Reshaping a helical minibinder against an HPt domain

The target is an HPt domain-containing protein from Reichenbachiella, or possibly one domain of it: MINFNYLNEVFSGDAQLIDDVLDIYISEYPEFEARFANCMARREMEEISKMAHKWQFTAKVLGLVELKNDLIQLQDYANLTFHETDQLTTKVLGQVKEAFGQLLTHRTAS

We start from this 72-residue minibinder: MIEEIEKKLKAYKELAALLEDELEYLEDMAKNGDEDPFKDTNERLIKILRRLLKKIRRKIKILEKELKKIKQ

Modelled complex:
Amino acid sequence: MINFNYLNEVFSGDAQLIDDVLDIYISEYPEFEARFANCMARREMEEISKMAHKWQFTAKVLGLVELKNDLIQLQDYANLTFHETDQLTTKVLGQVKEAFGQLLTHRTAS
Amino acid sequence: MIEEIEKKLKAYKELAALLEDELEYLEDMAKNGDEDPFKDTNERLIKILRRLLKKIRRKIKILEKELKKIKQ
């Protein structure tokens, strides 16, 4: 669940900066999902790691602590078994998709 | 109280460091060419994060001044 109270504290109550940042994340998601899923299918773990790094900051700003920690762990995939990597990658994509759904709901309700 | 101000100051300094790291990352990505599908949104994010970092640095300065006055 996105922490909108935390997001507001990070941006010091600047609604315009918040709107601009959320619009960026919403606009990036379709390309992120497509690339992440394609890299998953091809097992391109270095590219997965780069994409995880890209969303690590996003997860931090949105207060998504579990997703942030999973993204950090995924970047250290060399210390994971093949099965653990596959499970974590699948989990991360699901969490990012859920976060995107929450962003769309928030934007529509505004 | 002093403890509340110190907690906020620590949090803002951590956020500033996070923003500085992310800005360095994004600026490096901008150097890597036109084939990045996130180029346009990264450039927009750089501008937004620079504005945010400036605001956070101002808050840090204000809190540091306030803390110095209270401890004097």
């Amino acid at each position: 669940m996105i922490n909108f109270n935390y997001l507001n504290e990070v941006f010091s109550g600047d609604a315009q900066l918040i709107d601009d940042v959320l619009d960026i994340y919403i606009s990036e998601y379709p390309e992120f999902e497509a690339r992440f899923a394609n890299c998953m299918a091809r097992r391109e773990m270095e590219e997965i790691s780069k994409m995880a790094h890209k969303w690590q900051f996003t997860a931090k700003v949105l207060g998504l602590v579990e997703l942030k920690n999973d993204l950090i762990q995924l970047q250290d995939y060399a210390n994971l078994t093949f099965h653990e990597t596959d499970q974590l990658t699948t989990k991360v994509l699901g969490q990012v998709k859920e976060a995107f759904g929450q962003l769309l709901t928030h934007r529509t309700a505004s | 109280m002093i403890e509340e101000i110190e907690k906020k100051l620590k949090a803002y300094k951590e956020l500033a460091a996070l923003l500085e790291d992310e800005l360095e990352y994004l600026e490096d990505m901008a150097k890597n060419g036109d084939e990045d599908p996130f180029k346009d949104t990264n450039e927009r994010l750089i501008k937004i994060l620079r504005r945010l970092l400036k605001k956070i640095r101002r808050k840090i300065k204000i809190l540091e001044k306030e803390l110095k006055k209270i401890k004097q």

The site is mostly helical. Target Val10, Phe11, Leu17, Ile24 and Phe57 offer greasy surface to the binder's two helices, while the loop between those helices lies against target Glu28, Glu31, Phe32, Arg35 and Lys54. Every structure and outcome here is computed from models of the complex, and nothing is measured.

The first round puts alanine in place of binder Leu19, histidine in place of Arg44 and isoleucine in place of Leu52. Scoring suggests much poorer binding. The original side chains rest on target Phe57, Ile24 and the Val10–Phe11 pair, respectively. The variant has no reliable placement, so we cannot single out a cause, and the starting design remains the running best.

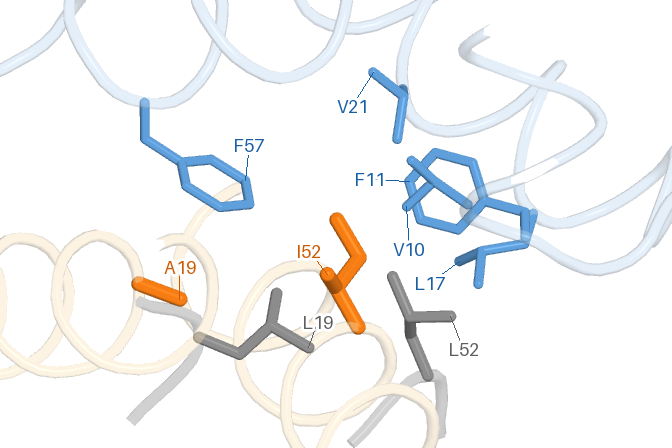
Isoleucine at binder position 52 and alanine at 19 near target Val10, Phe11 and Phe57, with old side chains gray, new ones orange and target residues blue. Only one of the repeated predictions is pictured each time, with dashes for its possible hydrogen bonds; the text follows the consensus of the predictions, so the two can differ.

Round two puts lysine in place of binder Leu15, valine in place of Ile48 and lysine in place of Arg51. Predicted affinity improves greatly, and all three are carried forward. Lys15 keeps leucine's contact with target Val10, and adds a salt bridge to Glu9 and hydrogen bonds to the backbone of both. Lysine plausibly suits this spot because it has a greasy stem and a charged tip. Val48 trades target Asp20 for the more compatible Leu17, which position 51 still touches. The credit is shared.

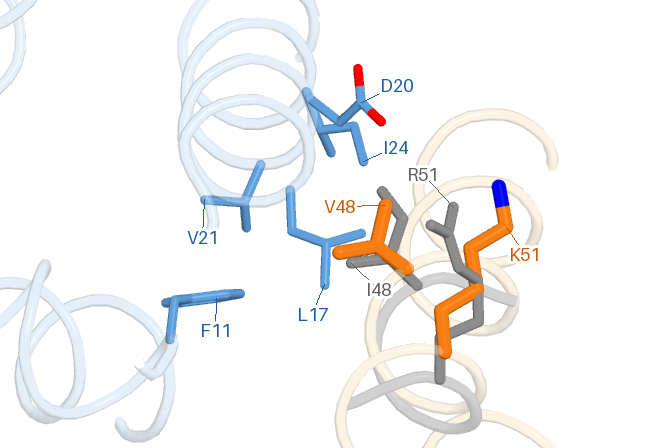
Valine at binder position 48 and lysine at 51 near target Leu17, Asp20 and Ile24.

Next come valine in place of binder Pro37, and alanine in place of both Leu52 and Arg58. The computed effect, judged against the running best, is neutral. Valine covers target Glu31 and Arg35 as proline does, Ala52 gives up target Leu17 but keeps Phe11, and position 58 has no lasting contact. Bulk at 52 seems dispensable, but we keep the running best.

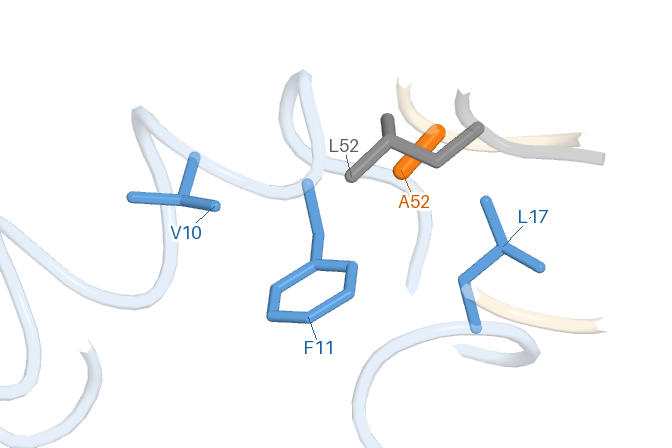
Alanine at binder position 52 near target Val10, Phe11 and Leu17.

Round four tries isoleucine in place of binder Lys15, aspartate in place of Tyr25 and tyrosine in place of Phe38. The modelled hold on the target loosens sharply, and no dependable arrangement emerges. Isoleucine cannot pair with target Glu9, aspartate has no ring to lay on target His53, and tyrosine brings a hydroxyl into the cluster around target Phe32. Any of these could matter.

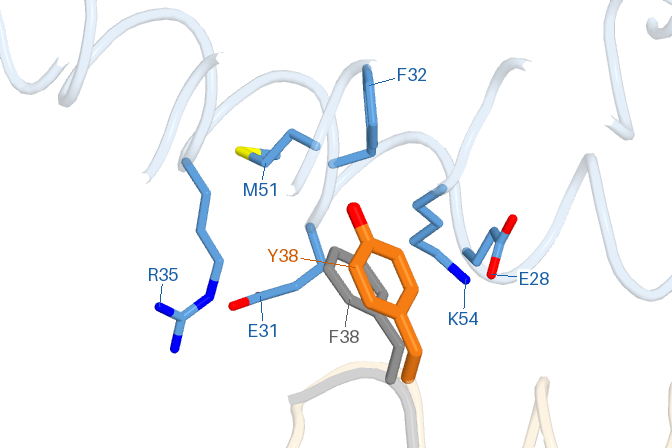
Tyrosine at binder position 38, laid onto the earlier design's pose, near target Glu31, Phe32 and Lys54.

In round five we have alanine in place of binder Glu22, valine in place of Pro37 and serine in place of Thr41. Predicted binding trails far behind the running best. Serine keeps the hydrogen bond to target Glu28 but, lacking threonine's methyl, leaves Ile24. The other two retain their partners, though binder Leu18 slips off target Phe57. These modest changes do not readily explain so large a drop.

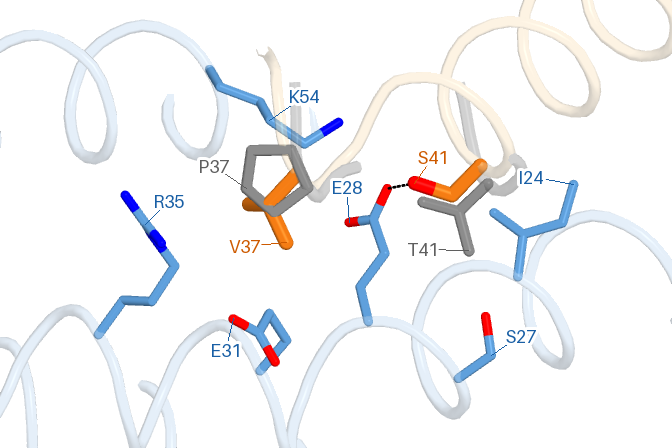
Serine at binder position 41 and valine at 37 near target Ile24, Glu28 and Arg35.

Round six puts asparagine in place of binder Pro37, arginine in place of Leu45 and histidine in place of Lys59. Scoring points to far weaker binding. Where leucine simply rests on target Ile24, arginine also reaches Glu28 and Thr58, but brings its positive charge close to Lys54. His59 gains a hydrogen bond to target Ser12, Asn37 only grazes proline's partners, and the binder shifts. The new polar bonds apparently cannot make up for the disturbance.

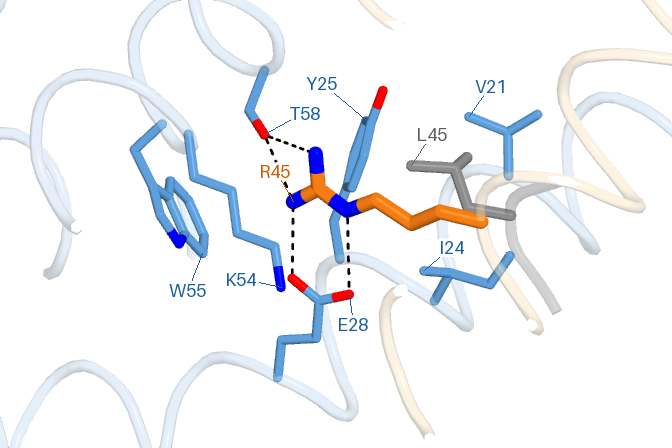
Arginine at binder position 45 near target Ile24, Glu28, Lys54 and Thr58.

Now take tyrosine in place of binder Leu18, proline in place of Phe38 and isoleucine in place of Leu49. Expected affinity is greatly reduced. Positions 18 and 49 both stay on target Phe57. Pro38 makes a backbone hydrogen bond to target Lys54 but loses Phe32 and Arg35, so the missing aromatic ring is a reasonable suspect.

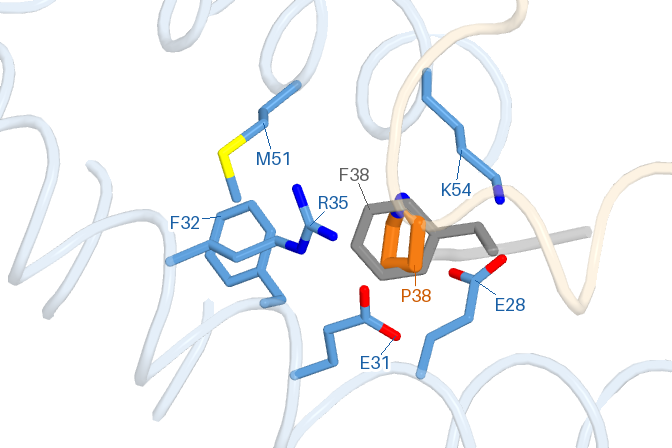
Proline at binder position 38 near target Phe32, Arg35 and Lys54.

Round eight pairs leucine in place of binder Pro37 with alanine in place of Leu45. The modelled effect is a large reduction in binding, with no trustworthy placement. Alanine may be too short to cover target Ile24, and leucine may alter the loop beside target Glu31 and Arg35.

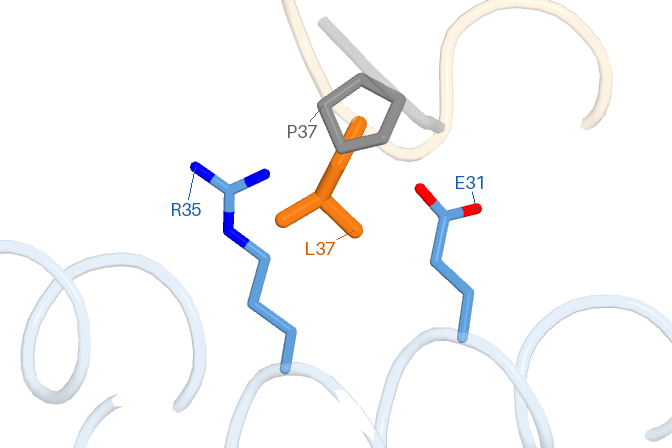
Leucine at binder position 37 near target Glu31 and Arg35.

Round nine brings alanine in place of binder Glu22, glycine in place of Leu52 and glutamine in place of Ile56. The predicted hold tightens, and this becomes the running best. Ala22 stays on target Phe57, while Gly52 nearly lets go of target Phe11 and Leu17. Isoleucine only brushes target Ser12, but Gln56 hydrogen-bonds to the backbone of target Glu9 and Val10, as binder Lys15 stops doing so. Perhaps the smaller residue at 52 lets the amide approach, though no replacement is isolated.

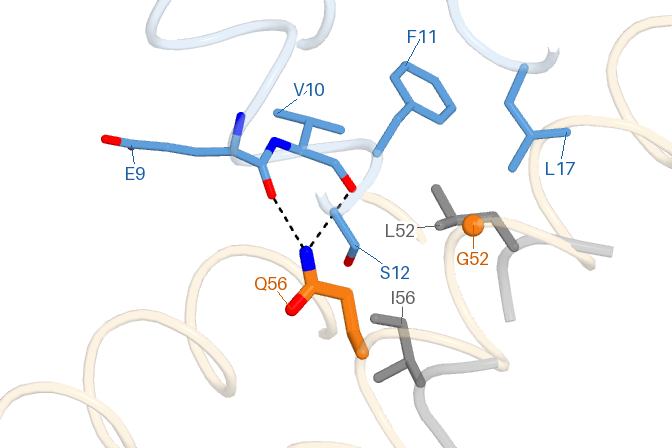
Glycine at binder position 52 and glutamine at 56 near target Glu9, Val10 and Phe11.

We move to tyrosine in place of binder Pro37, histidine in place of Phe38 and aspartate in place of Gln56. Computed binding falls well short of the running best, and the complex cannot be modelled with confidence. Both loop contacts around target Glu31 change at once, and aspartate cannot donate glutamine's hydrogen bonds to the target backbone.

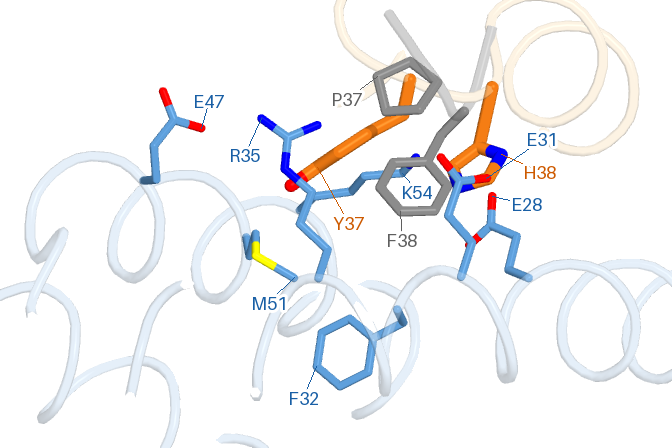
Histidine at binder position 38 and tyrosine at 37 near target Glu31, Phe32 and Arg35.

Round eleven puts alanine in place of binder Glu24, lysine in place of Glu43 and leucine in place of Lys55. Scoring suggests essentially unchanged binding, so none is kept. The first two make no steady contact. Leu55 retains target Ser12 but loses Leu17 and the salt bridge to Asp14, apparently at little cost.

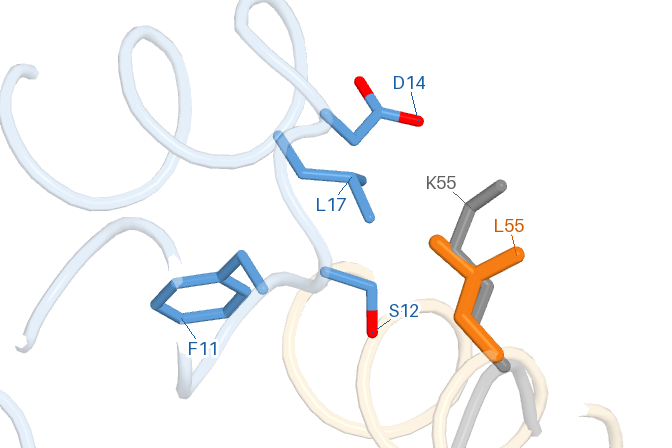
Leucine at binder position 55 near target Ser12, Asp14 and Leu17.

Round twelve has tyrosine in place of binder Phe38, isoleucine in place of Leu49 and glutamate in place of Gln56. Predicted affinity drops steeply. Tyr38 loses target Glu31, Ile49 leaves target Phe11, and Glu56 exchanges the backbone bonds for one to target Ser12. Even these conservative replacements cost contacts, and the blame cannot be divided.

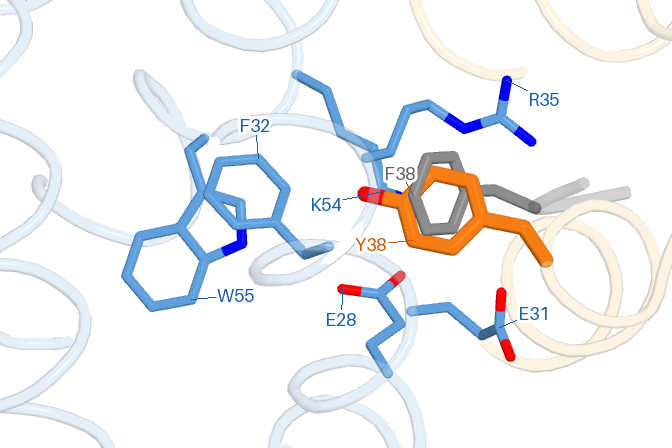
Tyrosine at binder position 38 near target Glu28, Glu31, Phe32 and Lys54.

Then we try glycine in place of binder Pro37, alanine in place of Asn42 and methionine in place of Leu45. The computed effect on binding is a large loss. Gly37 leaves target Glu31 and Arg35, Ala42 forfeits the hydrogen bond to target Lys54, and Met45 keeps target Ile24 but trades Tyr25 for Val21. Binder Phe38 also loses target Glu31 and Phe32, which suggests that its neighbors help seat it.

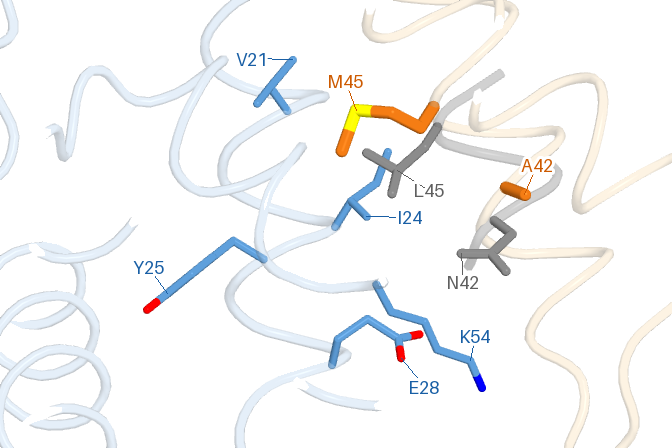
Methionine at binder position 45 and alanine at 42 near target Val21, Ile24 and Lys54.

Round fourteen combines alanine in place of binder Lys10 with leucine in place of Lys55. The modelled hold is about the same, and the running best stands. Position 10 has no regular partner, and losing the bridge to target Asp14 again seems harmless, perhaps because water competes for such charges.

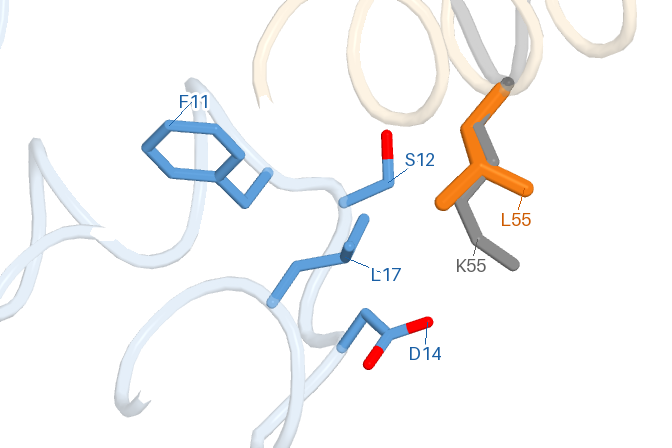
Leucine at binder position 55 near target Phe11, Ser12 and Asp14.

Round fifteen puts serine in place of binder Thr41 and leucine in place of Gln56. Predicted binding resembles that of the running best, which we retain. Serine again keeps target Glu28 and loses Ile24, so that loss alone is unlikely to explain round five. Leu56 gives up the bonds to the target backbone, which cautions us against crediting glutamine alone for round nine.

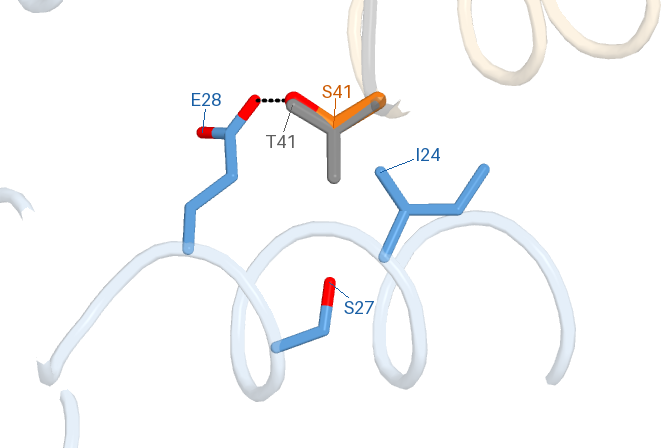
Serine at binder position 41 near target Ile24, Ser27 and Glu28.

Next we have glutamate in place of binder Leu19, asparagine in place of Phe38 and phenylalanine in place of Arg44. Scoring indicates much poorer binding, with no credible placement. A charge replaces the leucine on target Val10, a small amide replaces the ring on target Phe32, and a rigid ring replaces the flexible chain on target Ile24. Each is a possible mismatch.

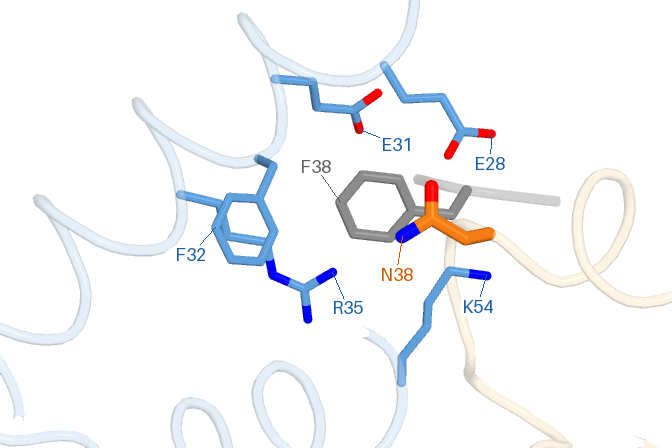
Asparagine at binder position 38 near target Glu28, Phe32 and Lys54.

Round seventeen puts glycine in place of binder Met1 and tyrosine in place of Leu49. Predicted affinity improves, giving a new running best. Tyr49 keeps leucine's contact with target Phe11 and adds a hydrogen bond to target Tyr25, while binder Val48 gains target Phe11 and leaves Asp20. Since position 1 makes no steady contact, tyrosine is the likelier cause, offering both a ring and a hydroxyl.

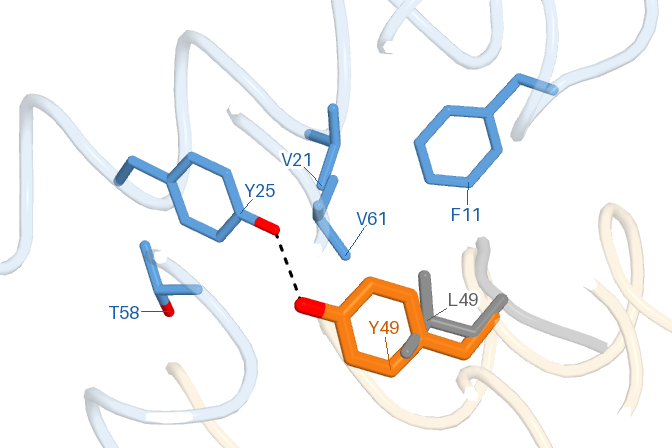
Tyrosine at binder position 49 near target Phe11, Val21 and Tyr25.

Round eighteen tries asparagine in place of binder Asp36 and leucine in place of Lys55. The computed effect is neutral, and neither is kept. Position 36 has no stable partner either way, and Leu55 once more keeps only target Ser12.

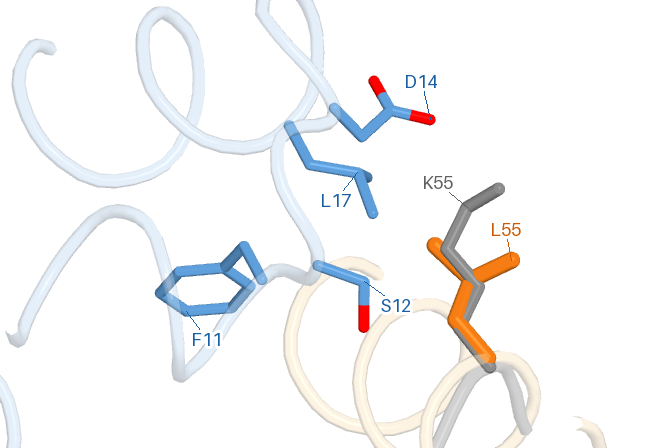
Leucine at binder position 55 near target Ser12, Asp14 and Leu17.

The best design overall comes from round seventeen. It carries Gly1, Lys15, Ala22, Val48, Tyr49, Lys51, Gly52 and Gln56, has a confidently modelled interface, and is predicted to bind far better than the start: GIEEIEKKLKAYKEKAALLEDALEYLEDMAKNGDEDPFKDTNERLIKVYRKGLKKQRRKIKILEKELKKIKQ

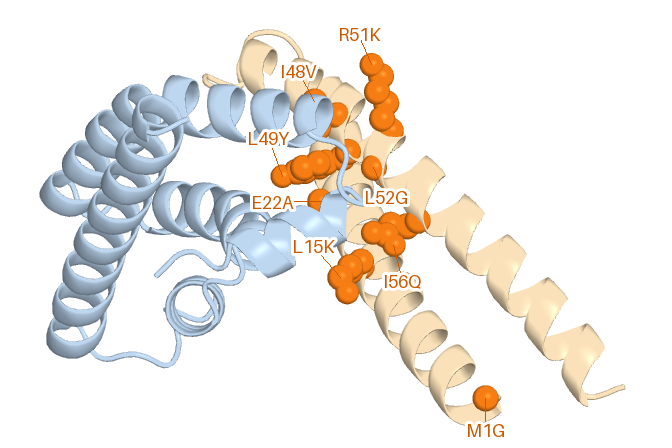
The whole final complex, with the target pale blue, the binder pale orange and the side chains that differ from the start as orange spheres.

So what does this target want? The predictions favor phenylalanine at binder position 38, against target Phe32 and Lys54, and leucine at 45, against target Ile24 and Tyr25. Every variant that replaces either fares much worse, though always alongside other replacements. They also favor lysine at 15 beside target Glu9, valine at 48 on target Phe11 and Leu17, and tyrosine at 49 reaching target Tyr25. The favored design keeps binder Leu18, Leu19 and Tyr25 as greasy contacts, with Thr41 and Asn42 hydrogen-bonding to target Glu28 and Lys54.

Binder positions 22 and 52 can be small, 55 needs no salt bridge, and 56 accepts glutamine or leucine. With the same caution about combined replacements, the predictions argue against an acid at binder position 19 or 56, arginine at 45, isoleucine at 49, and anything tried at 37 other than proline or valine.